The target was an antibiotic biosynthesis monooxygenase from Paenibacillus.

Target sequence: MFIVTRTTIIEAGNSEEVLKRFSEDKPVDGMEGLIDRIVMVNTKSKEHEEVVMIIRWESKEAWKNWEKSDVHIQGHRENRGQQPPAYIISTDVKTYDVHAVKKGKASN

Starting nanobody (VHH), numbered sequentially along the chain: EVQLVESGGGLVQAGGSLRLSCVASGIILSDNILAWYRQPPGNERDWVATITRRDILYADSVKGRFTVSRDNAKNTLYLQMNSLEPEDTATYYCWDQTNKIWGQGTLVTVSS

Modelled complex:
């Protein structure tokens, strides 16, 4: 299992637009080896809100196939030089090699 | 002038089939990243399927029922829609991601 996280920090009161956009079906969702894509929000701060997208892959190889896909590469080329919306304060992408998974009682 | 023109929409009974076409003029589609999107009434445009040189990708809601294909000789993108459900009712758009061009849409209505 290989996990990618995208953390987006947003000016308070603006997370609904980001949540709506991230919750739409996307071509990555059709990729072989994608387990799921989870969109989460934290709005506790009065100054900033946080949207985290967790993408779980069966393997690092499945993720690399997405990274090399024509759709992914073209999407990056299209975004080159574009400014994010002003309410987006920062975006951070991290990757994780999963060391262990402990199944919970609700897991099937 | 570059245009994408969808056709083949119409009224169909649940369980039926339709084939949508998207014909390009002013560009060559052969290696482009092409997609189908749909906009249900009162809703936003949703991704349906994407075709590239190497990959064909489907949304879960249409996998196994819809087939995207490309005929380079006719400069045309197709969407074969089988086992249609009322939830498939939408305006269907083709999208050329390589050139950032939308078609005008074709309406598909699936009656129960």
């Amino acid at each position: 299992m290989f996990i990618v996280t995208r953390t987006t920090i947003i000016e308070a009161g603006n997370s609904e637009e980001v949540l709506k956009r991230f919750s739409e079906d996307k071509p990555v969702d059709g990729m072989e080896g994608l387990i799921d894509r989870i969109v989460m929000v934290n709005t506790k701060s009065k100054e900033h809100e946080e949207v985290v997208m967790i993408i779980r892959w069966e393997s690092k190889e499945a993720w690399k196939n997405w990274e090399k896909s024509d759709v992914h590469i073209q999407g990056h080329r299209e975004n080159r030089g574009q400014q994010p919306p002003a309410y987006i304060i920062s975006t951070d992408v991290k990757t994780y090699d999963v060391h262990a998974v402990k199944k919970g009682k609700a897991s099937n | 002038e570059v245009q994408l023109v969808e056709s083949g929409g119409g009224l169909v009974q649940a369980g039926g089939s339709l084939r949508l076409s998207c014909v390009a003029s002013g560009i060559i589609l052969s290696d482009n990243i092409l997609a189908w999107y749909r906009q249900p009434p009162g809703n936003e445009r949703d991704w349906v399927a994407t075709i590239t040189r190497r990959d064909i990708l489907y949304a879960d809601s249409v996998k196994g029922r819809f087939t995207v294909s490309r005929d380079n000789a006719k400069n045309t993108l197709y969407l074969q829609m089988n086992s249609l459900e009322p939830e498939d009712t939408a305006t269907y758009y083709c999208w050329d991601q390589t050139n950032k061009i939308w078609g005008q849409g074709t309406l598909v209505t699936v009656s129960s």

All structures and binding outcomes described here were predicted by computation, and none was measured in an assay.

The first trial, p.Gln97Leu in the binder's CDR3, was predicted to be highly detrimental to binding. Gln97 had rested against target Gln74, whereas the leucine variant could not be placed reliably on the target. A shorter side chain that branches earlier may have fitted poorly against this helix, and the starting design remained the current lead.

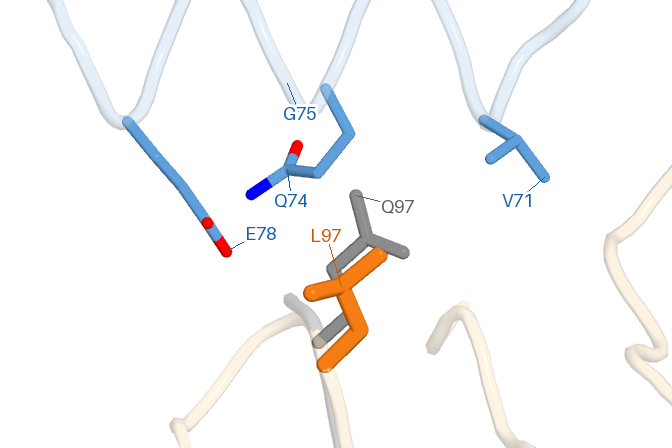
Close-up of p.Gln97Leu, with the old side chain in gray, the new one in orange, and target Val71, Gln74, Gly75 and Glu78 in blue. Here and below, any dashes link polar atoms that lie close in one sampled model; some don't hold up in repeat predictions, and the text doesn't count them.

Carrying p.Tyr58Trp in CDR2, the binder formed a weaker predicted interaction than the current lead. Tyr58 had only grazed target Gly30, and with tryptophan no dependable binding arrangement emerged. The larger ring may have been hard to accommodate, although so marginal a contact explained little.

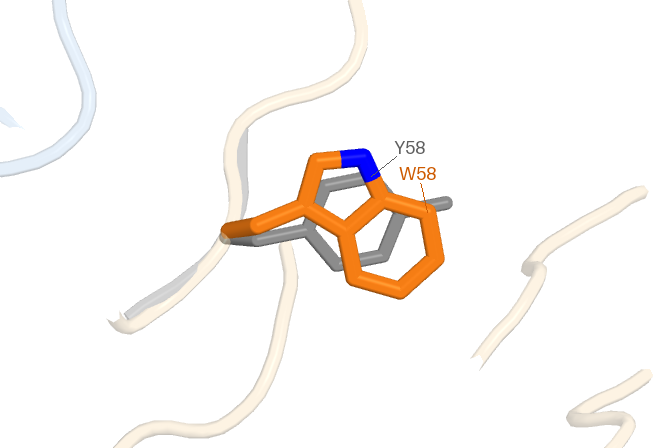
Close-up of p.Tyr58Trp, with no target residue near enough to be drawn.

What p.Leu57His produced in CDR2 was much weaker computed binding. Leu57 had lain against target Pro27, Gly30 and Met31, while the variant's position on the target was uncertain. This largely nonpolar patch probably suited an aliphatic side chain better than a polar imidazole ring.

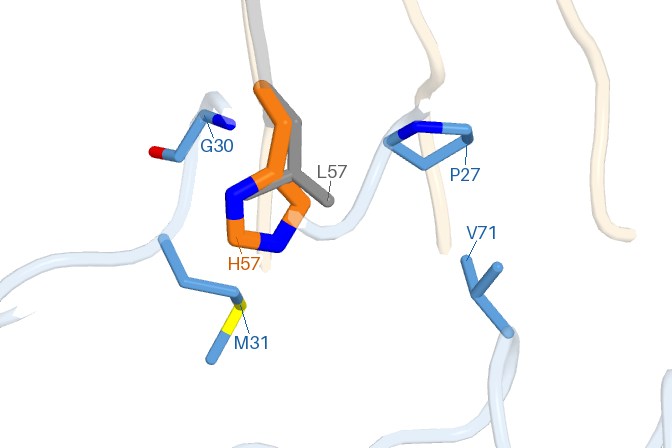
The p.Leu57His variant laid onto the earlier design's pose, beside target Pro27, Gly30, Met31 and Val71.

Relative to the current lead, p.Gln97Met strengthened the modelled association. Met97 kept the contact with target Gln74 and added one with target Val71. Methionine is nonpolar like leucine, but longer and unbranched, which plausibly let it reach the valine without crowding the helix. The mutation was carried forward.

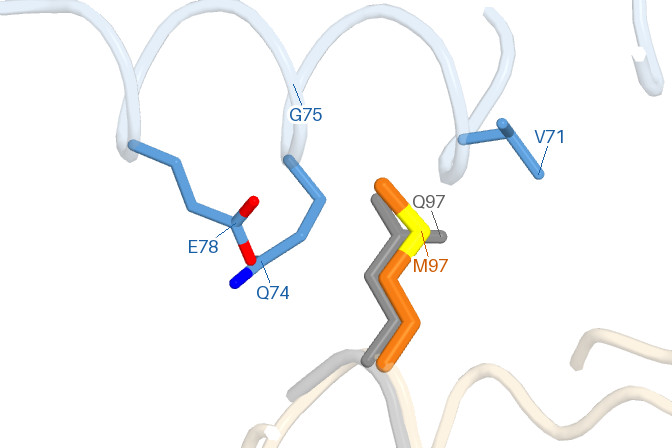
Close-up of p.Gln97Met with target Val71, Gln74, Gly75 and Glu78.

When p.Thr52Trp was made in CDR2, the binder was expected to bind far worse. Thr52 had sat against target Asp70, and its replacement left no well-defined complex. A bulky indole probably could not fit where the small threonine had approached the acidic side chain.

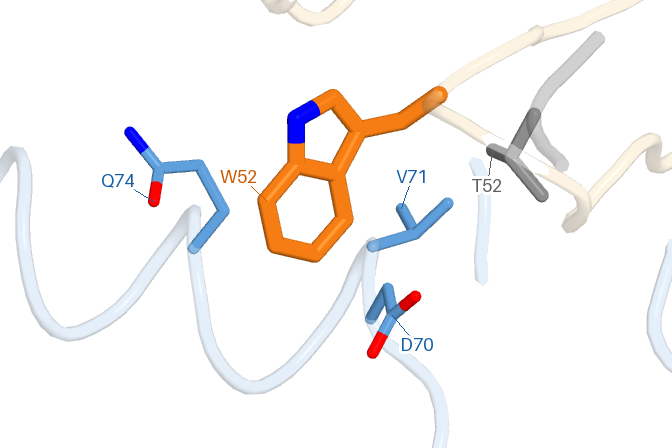
Close-up of p.Thr52Trp with target Asp70, Val71 and Gln74.

With p.Thr98Lys in CDR3, predicted affinity fell. Thr98 had brushed target Gln74, and Lys98 instead made glancing contact with target Glu78. The opposite charges formed no salt bridge, and these faint contacts did not account for the loss.

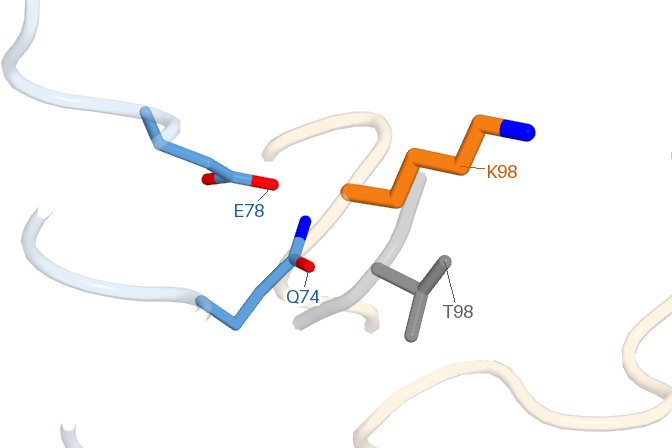
Close-up of p.Thr98Lys with target Gln74 and Glu78.

Combining p.Ile33Asp in CDR1 with p.Thr50Leu, p.Arg54Asn and p.Asp55His in CDR2 was strongly detrimental to predicted binding. Ile33 had packed against target Asp70, Val71 and Gln74. In the current lead, the others met the target only lightly: Thr50 at Pro27 and Val71, Arg54 at Asp70, and Asp55 at Ser69. The variant had no reliable placement. Replacing a hydrophobic contact with a negative charge beside target Asp70 was a plausible cause, but no mutation was tested separately.

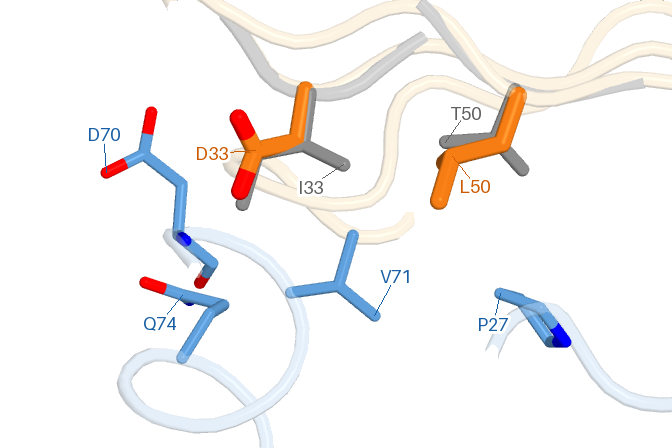
The mutations p.Ile33Asp and p.Thr50Leu on the earlier design's pose, with target Pro27, Asp70, Val71 and Gln74.

Carrying p.Arg54Lys, p.Asp55Ser, p.Leu57Ile and p.Thr98Val, the binder formed a far weaker modelled interaction than the current lead. Binder residues 54, 55 and 98 had only skimmed target Asp70, Ser69 and Gln74, respectively, whereas Leu57 had covered target Pro27, Gly30 and Met31. No new contacts could be assigned with confidence. Isoleucine's different branching may have spoiled that packing, though any of the four mutations could have contributed.

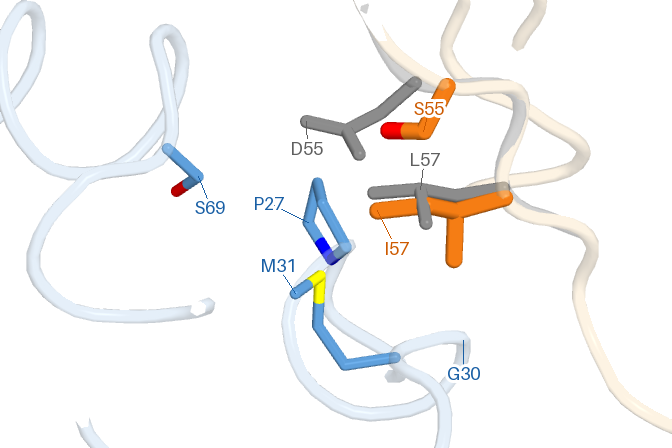
The mutations p.Leu57Ile and p.Asp55Ser on the earlier design's pose, with target Pro27, Gly30, Met31 and Ser69.

On its own, p.Arg54Trp produced much weaker predicted binding. Arg54 made only slight contact with target Asp70 in the current lead, although in the starting design it had formed a salt bridge there and a hydrogen bond to the backbone of target Lys68. The tryptophan variant found no convincing orientation, suggesting that a flexible, positive side chain suited this acidic site better than a large aromatic one.

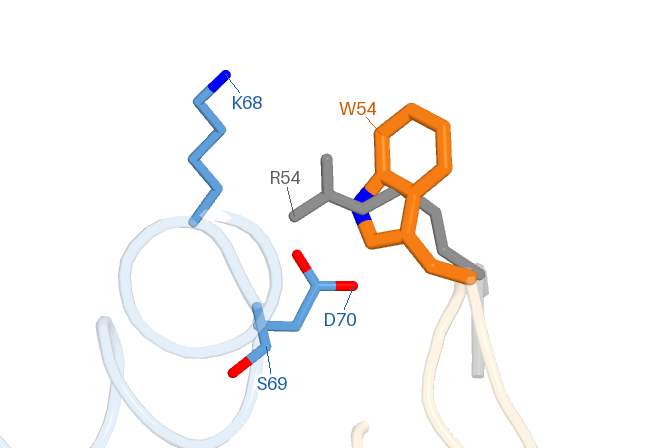
The p.Arg54Trp variant on the earlier design's pose, with target Lys68, Ser69 and Asp70.

Compared with the current lead, p.Thr52Lys greatly weakened the computed association. The packing of Thr52 against target Asp70 gave way to an ill-defined complex. Although lysine offered a complementary charge, it fared as tryptophan had, which pointed to limited space at this position.

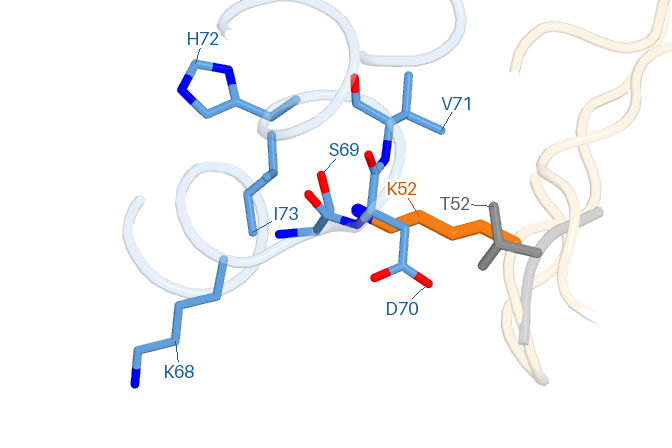
The p.Thr52Lys variant on the earlier design's pose, with target residues Lys68 to Ile73.

Once p.Met97Lys was introduced, the binder was expected to bind much worse. Met97 had contacted target Val71 and Gln74, but the lysine variant could not be positioned with confidence. Lysine is also long and unbranched, so the likelier difficulty was placing a charge against the nonpolar valine.

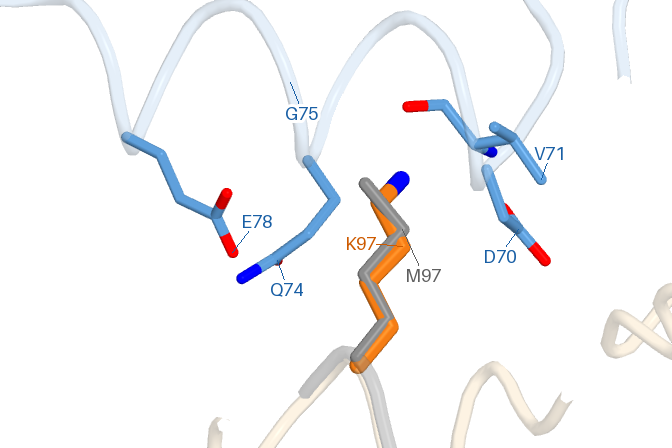
The p.Met97Lys variant on the earlier design's pose, with target Asp70, Val71, Gln74, Gly75 and Glu78.

With p.Ile33Gln, p.Thr52Lys, p.Leu57Phe and p.Tyr58Phe together, modelled affinity fell steeply. Ile33 and Thr52 had engaged the target helix around Asp70, Leu57 had covered the target's Pro27 patch, and Tyr58 had grazed target Gly30. No trustworthy arrangement replaced these contacts. Lysine at position 52 had already been very damaging alone, so little could be inferred about the other three mutations.

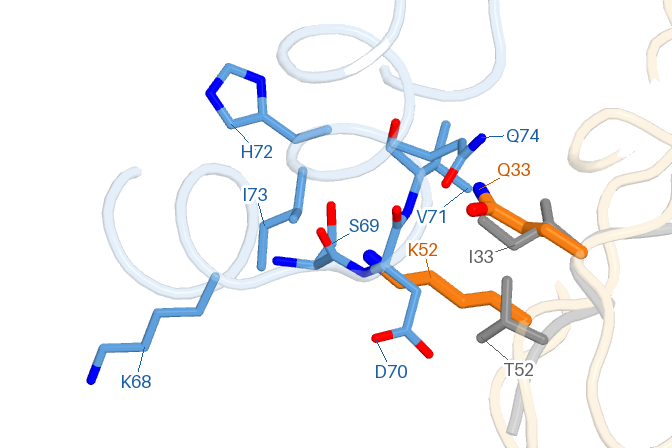
The mutations p.Ile33Gln and p.Thr52Lys on the earlier design's pose, with target residues Lys68 to Gln74.

As far as predicted binding went, p.Thr52Ser was beneficial. Ser52 still packed against target Asp70 and now also formed a hydrogen bond to it. The backbone of binder Arg54 gained a hydrogen bond to the same aspartate, although binder Asp55 now brought a like charge close to it. Removing threonine's methyl group while keeping the hydroxyl may have let the loop settle more closely. This design became the current lead.

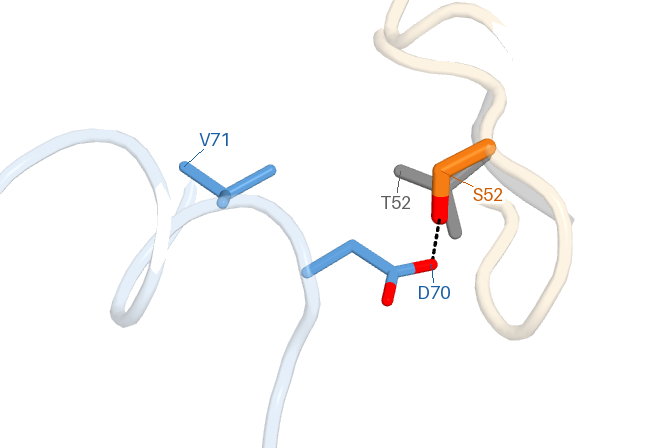
Close-up of p.Thr52Ser with target Asp70 and Val71.

Bearing p.Thr50Met, p.Ser52Lys, p.Arg53His and p.Met97Arg, the binder formed a much weaker computed interaction than the current lead. Thr50 had been in faint contact with target Pro27 and Val71, and Arg53 with target Asp70. More substantially, Ser52 had hydrogen-bonded to target Asp70, and Met97 had rested on target Val71 and Gln74. The variant's binding mode was unresolved. Earlier trials made the long, positive side chains at 52 and 97 the likeliest causes, though their shares could not be separated.

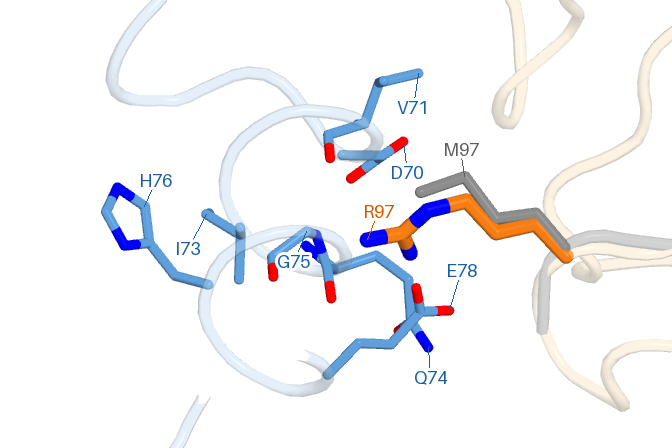
The mutation p.Met97Arg on the earlier design's pose, with target residues including Val71, Gln74 and Glu78.

The result of p.Leu57Gln was far weaker predicted binding. Leucine's packing against target Pro27, Gly30 and Met31 gave way to an uncertain placement. As with histidine, a polar side chain appeared to be a poor partner for this hydrophobic surface.

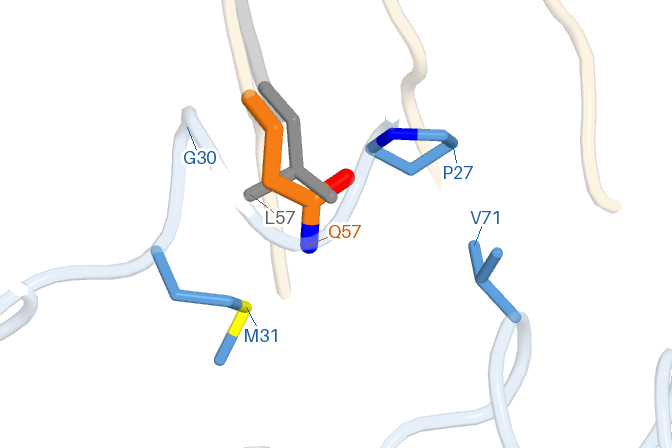
Close-up of p.Leu57Gln with target Pro27, Gly30, Met31 and Val71.

Relative to the current lead, p.Ser52Asn sharply weakened the modelled association. Ser52 had both touched and hydrogen-bonded to target Asp70, whereas asparagine yielded no credible complex. An amide can also donate hydrogen bonds, so the site seemed to require the size and geometry of a small hydroxyl side chain.

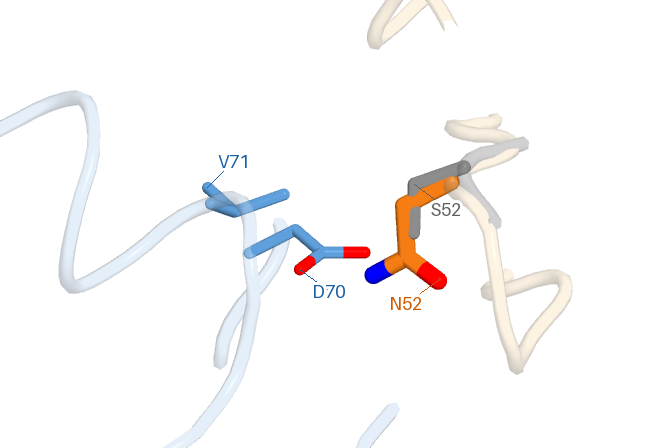
The p.Ser52Asn variant on the earlier design's pose, with target Asp70 and Val71.

When p.Leu29Ile in CDR1, p.Tyr58His in CDR2, and p.Thr98Asn and p.Asn99Thr in CDR3 were made together, the binder was expected to bind better. Positions 29 and 99 had no persistent target contact before or after. His58 grazed target Gly30 as tyrosine had, and Asn98 brushed target Glu78 as well as Gln74. Elsewhere in the binder, Lys100 exchanged packing against target Glu78 for a salt bridge with it, Asp55 gained packing against target Ser69, and Leu57 lost its packing against target Gly30. The benefit may therefore have come from indirect adjustment of the loops, with no single mutation identifiable as its source. All four were kept.

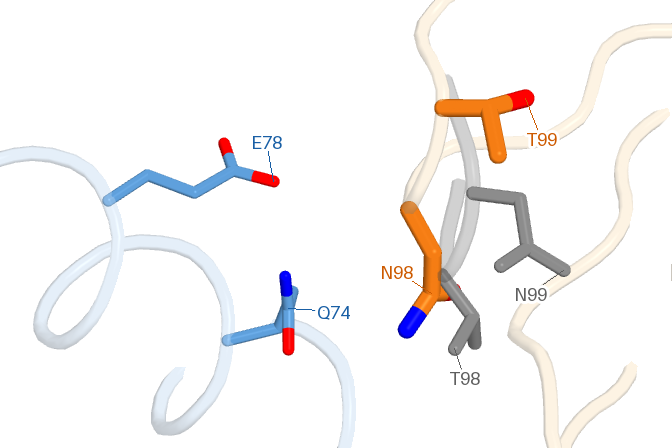
Close-up of p.Thr98Asn and p.Asn99Thr with target Gln74 and Glu78.

The best design overall thus carried p.Leu29Ile, p.Thr52Ser, p.Tyr58His, p.Gln97Met, p.Thr98Asn and p.Asn99Thr. It was predicted to bind far better than the starting nanobody, with moderate confidence in its modelled interface.

Final sequence: EVQLVESGGGLVQAGGSLRLSCVASGIIISDNILAWYRQPPGNERDWVATISRRDILHADSVKGRFTVSRDNAKNTLYLQMNSLEPEDTATYYCWDMNTKIWGQGTLVTVSS

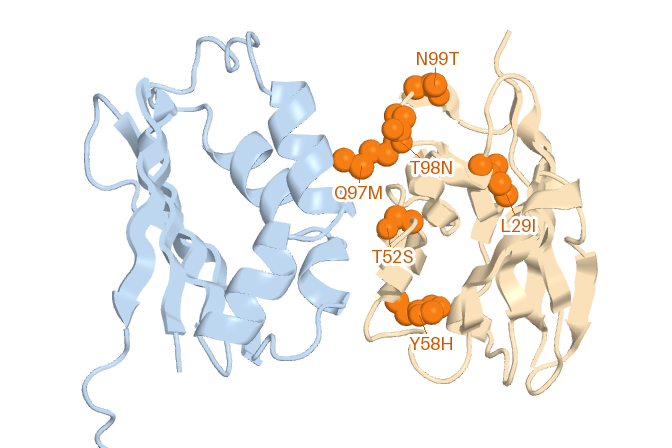
The whole final complex, with the target in pale blue, the binder in pale orange, and side chains that differ from the start as orange spheres.

Taken together, the predictions favored a binder whose CDR2 surrounded target Asp70 with polar contacts. Position 52 called for a small hydroxyl side chain, preferably serine. In the final model, the backbones of binder Arg53 and Arg54 also hydrogen-bonded to that aspartate, while Arg54 formed a salt bridge with it and a hydrogen bond to the backbone of target Lys68. Around this centre, the predictions favored nonpolar side chains of particular shapes: Leu57 on target Pro27 and Met31, a flexible, uncharged Met97 on target Val71 and Gln74, and probably Ile33, never mutated alone, on target Asp70, Val71 and Gln74. Binder Trp47 lay against target Asp25 to Pro27, and binder Glu44 and Lys100 formed salt bridges with target Lys20 and Glu78, respectively, although these three positions were never varied.

The predictions disfavored side chains larger than threonine at binder position 52, polar residues at 57, leucine or lysine at 97, tryptophan at 54 or 58, and lysine at 98. They rewarded close fit over added bulk, and a new positive charge near the target's acidic residues did not help in any trial.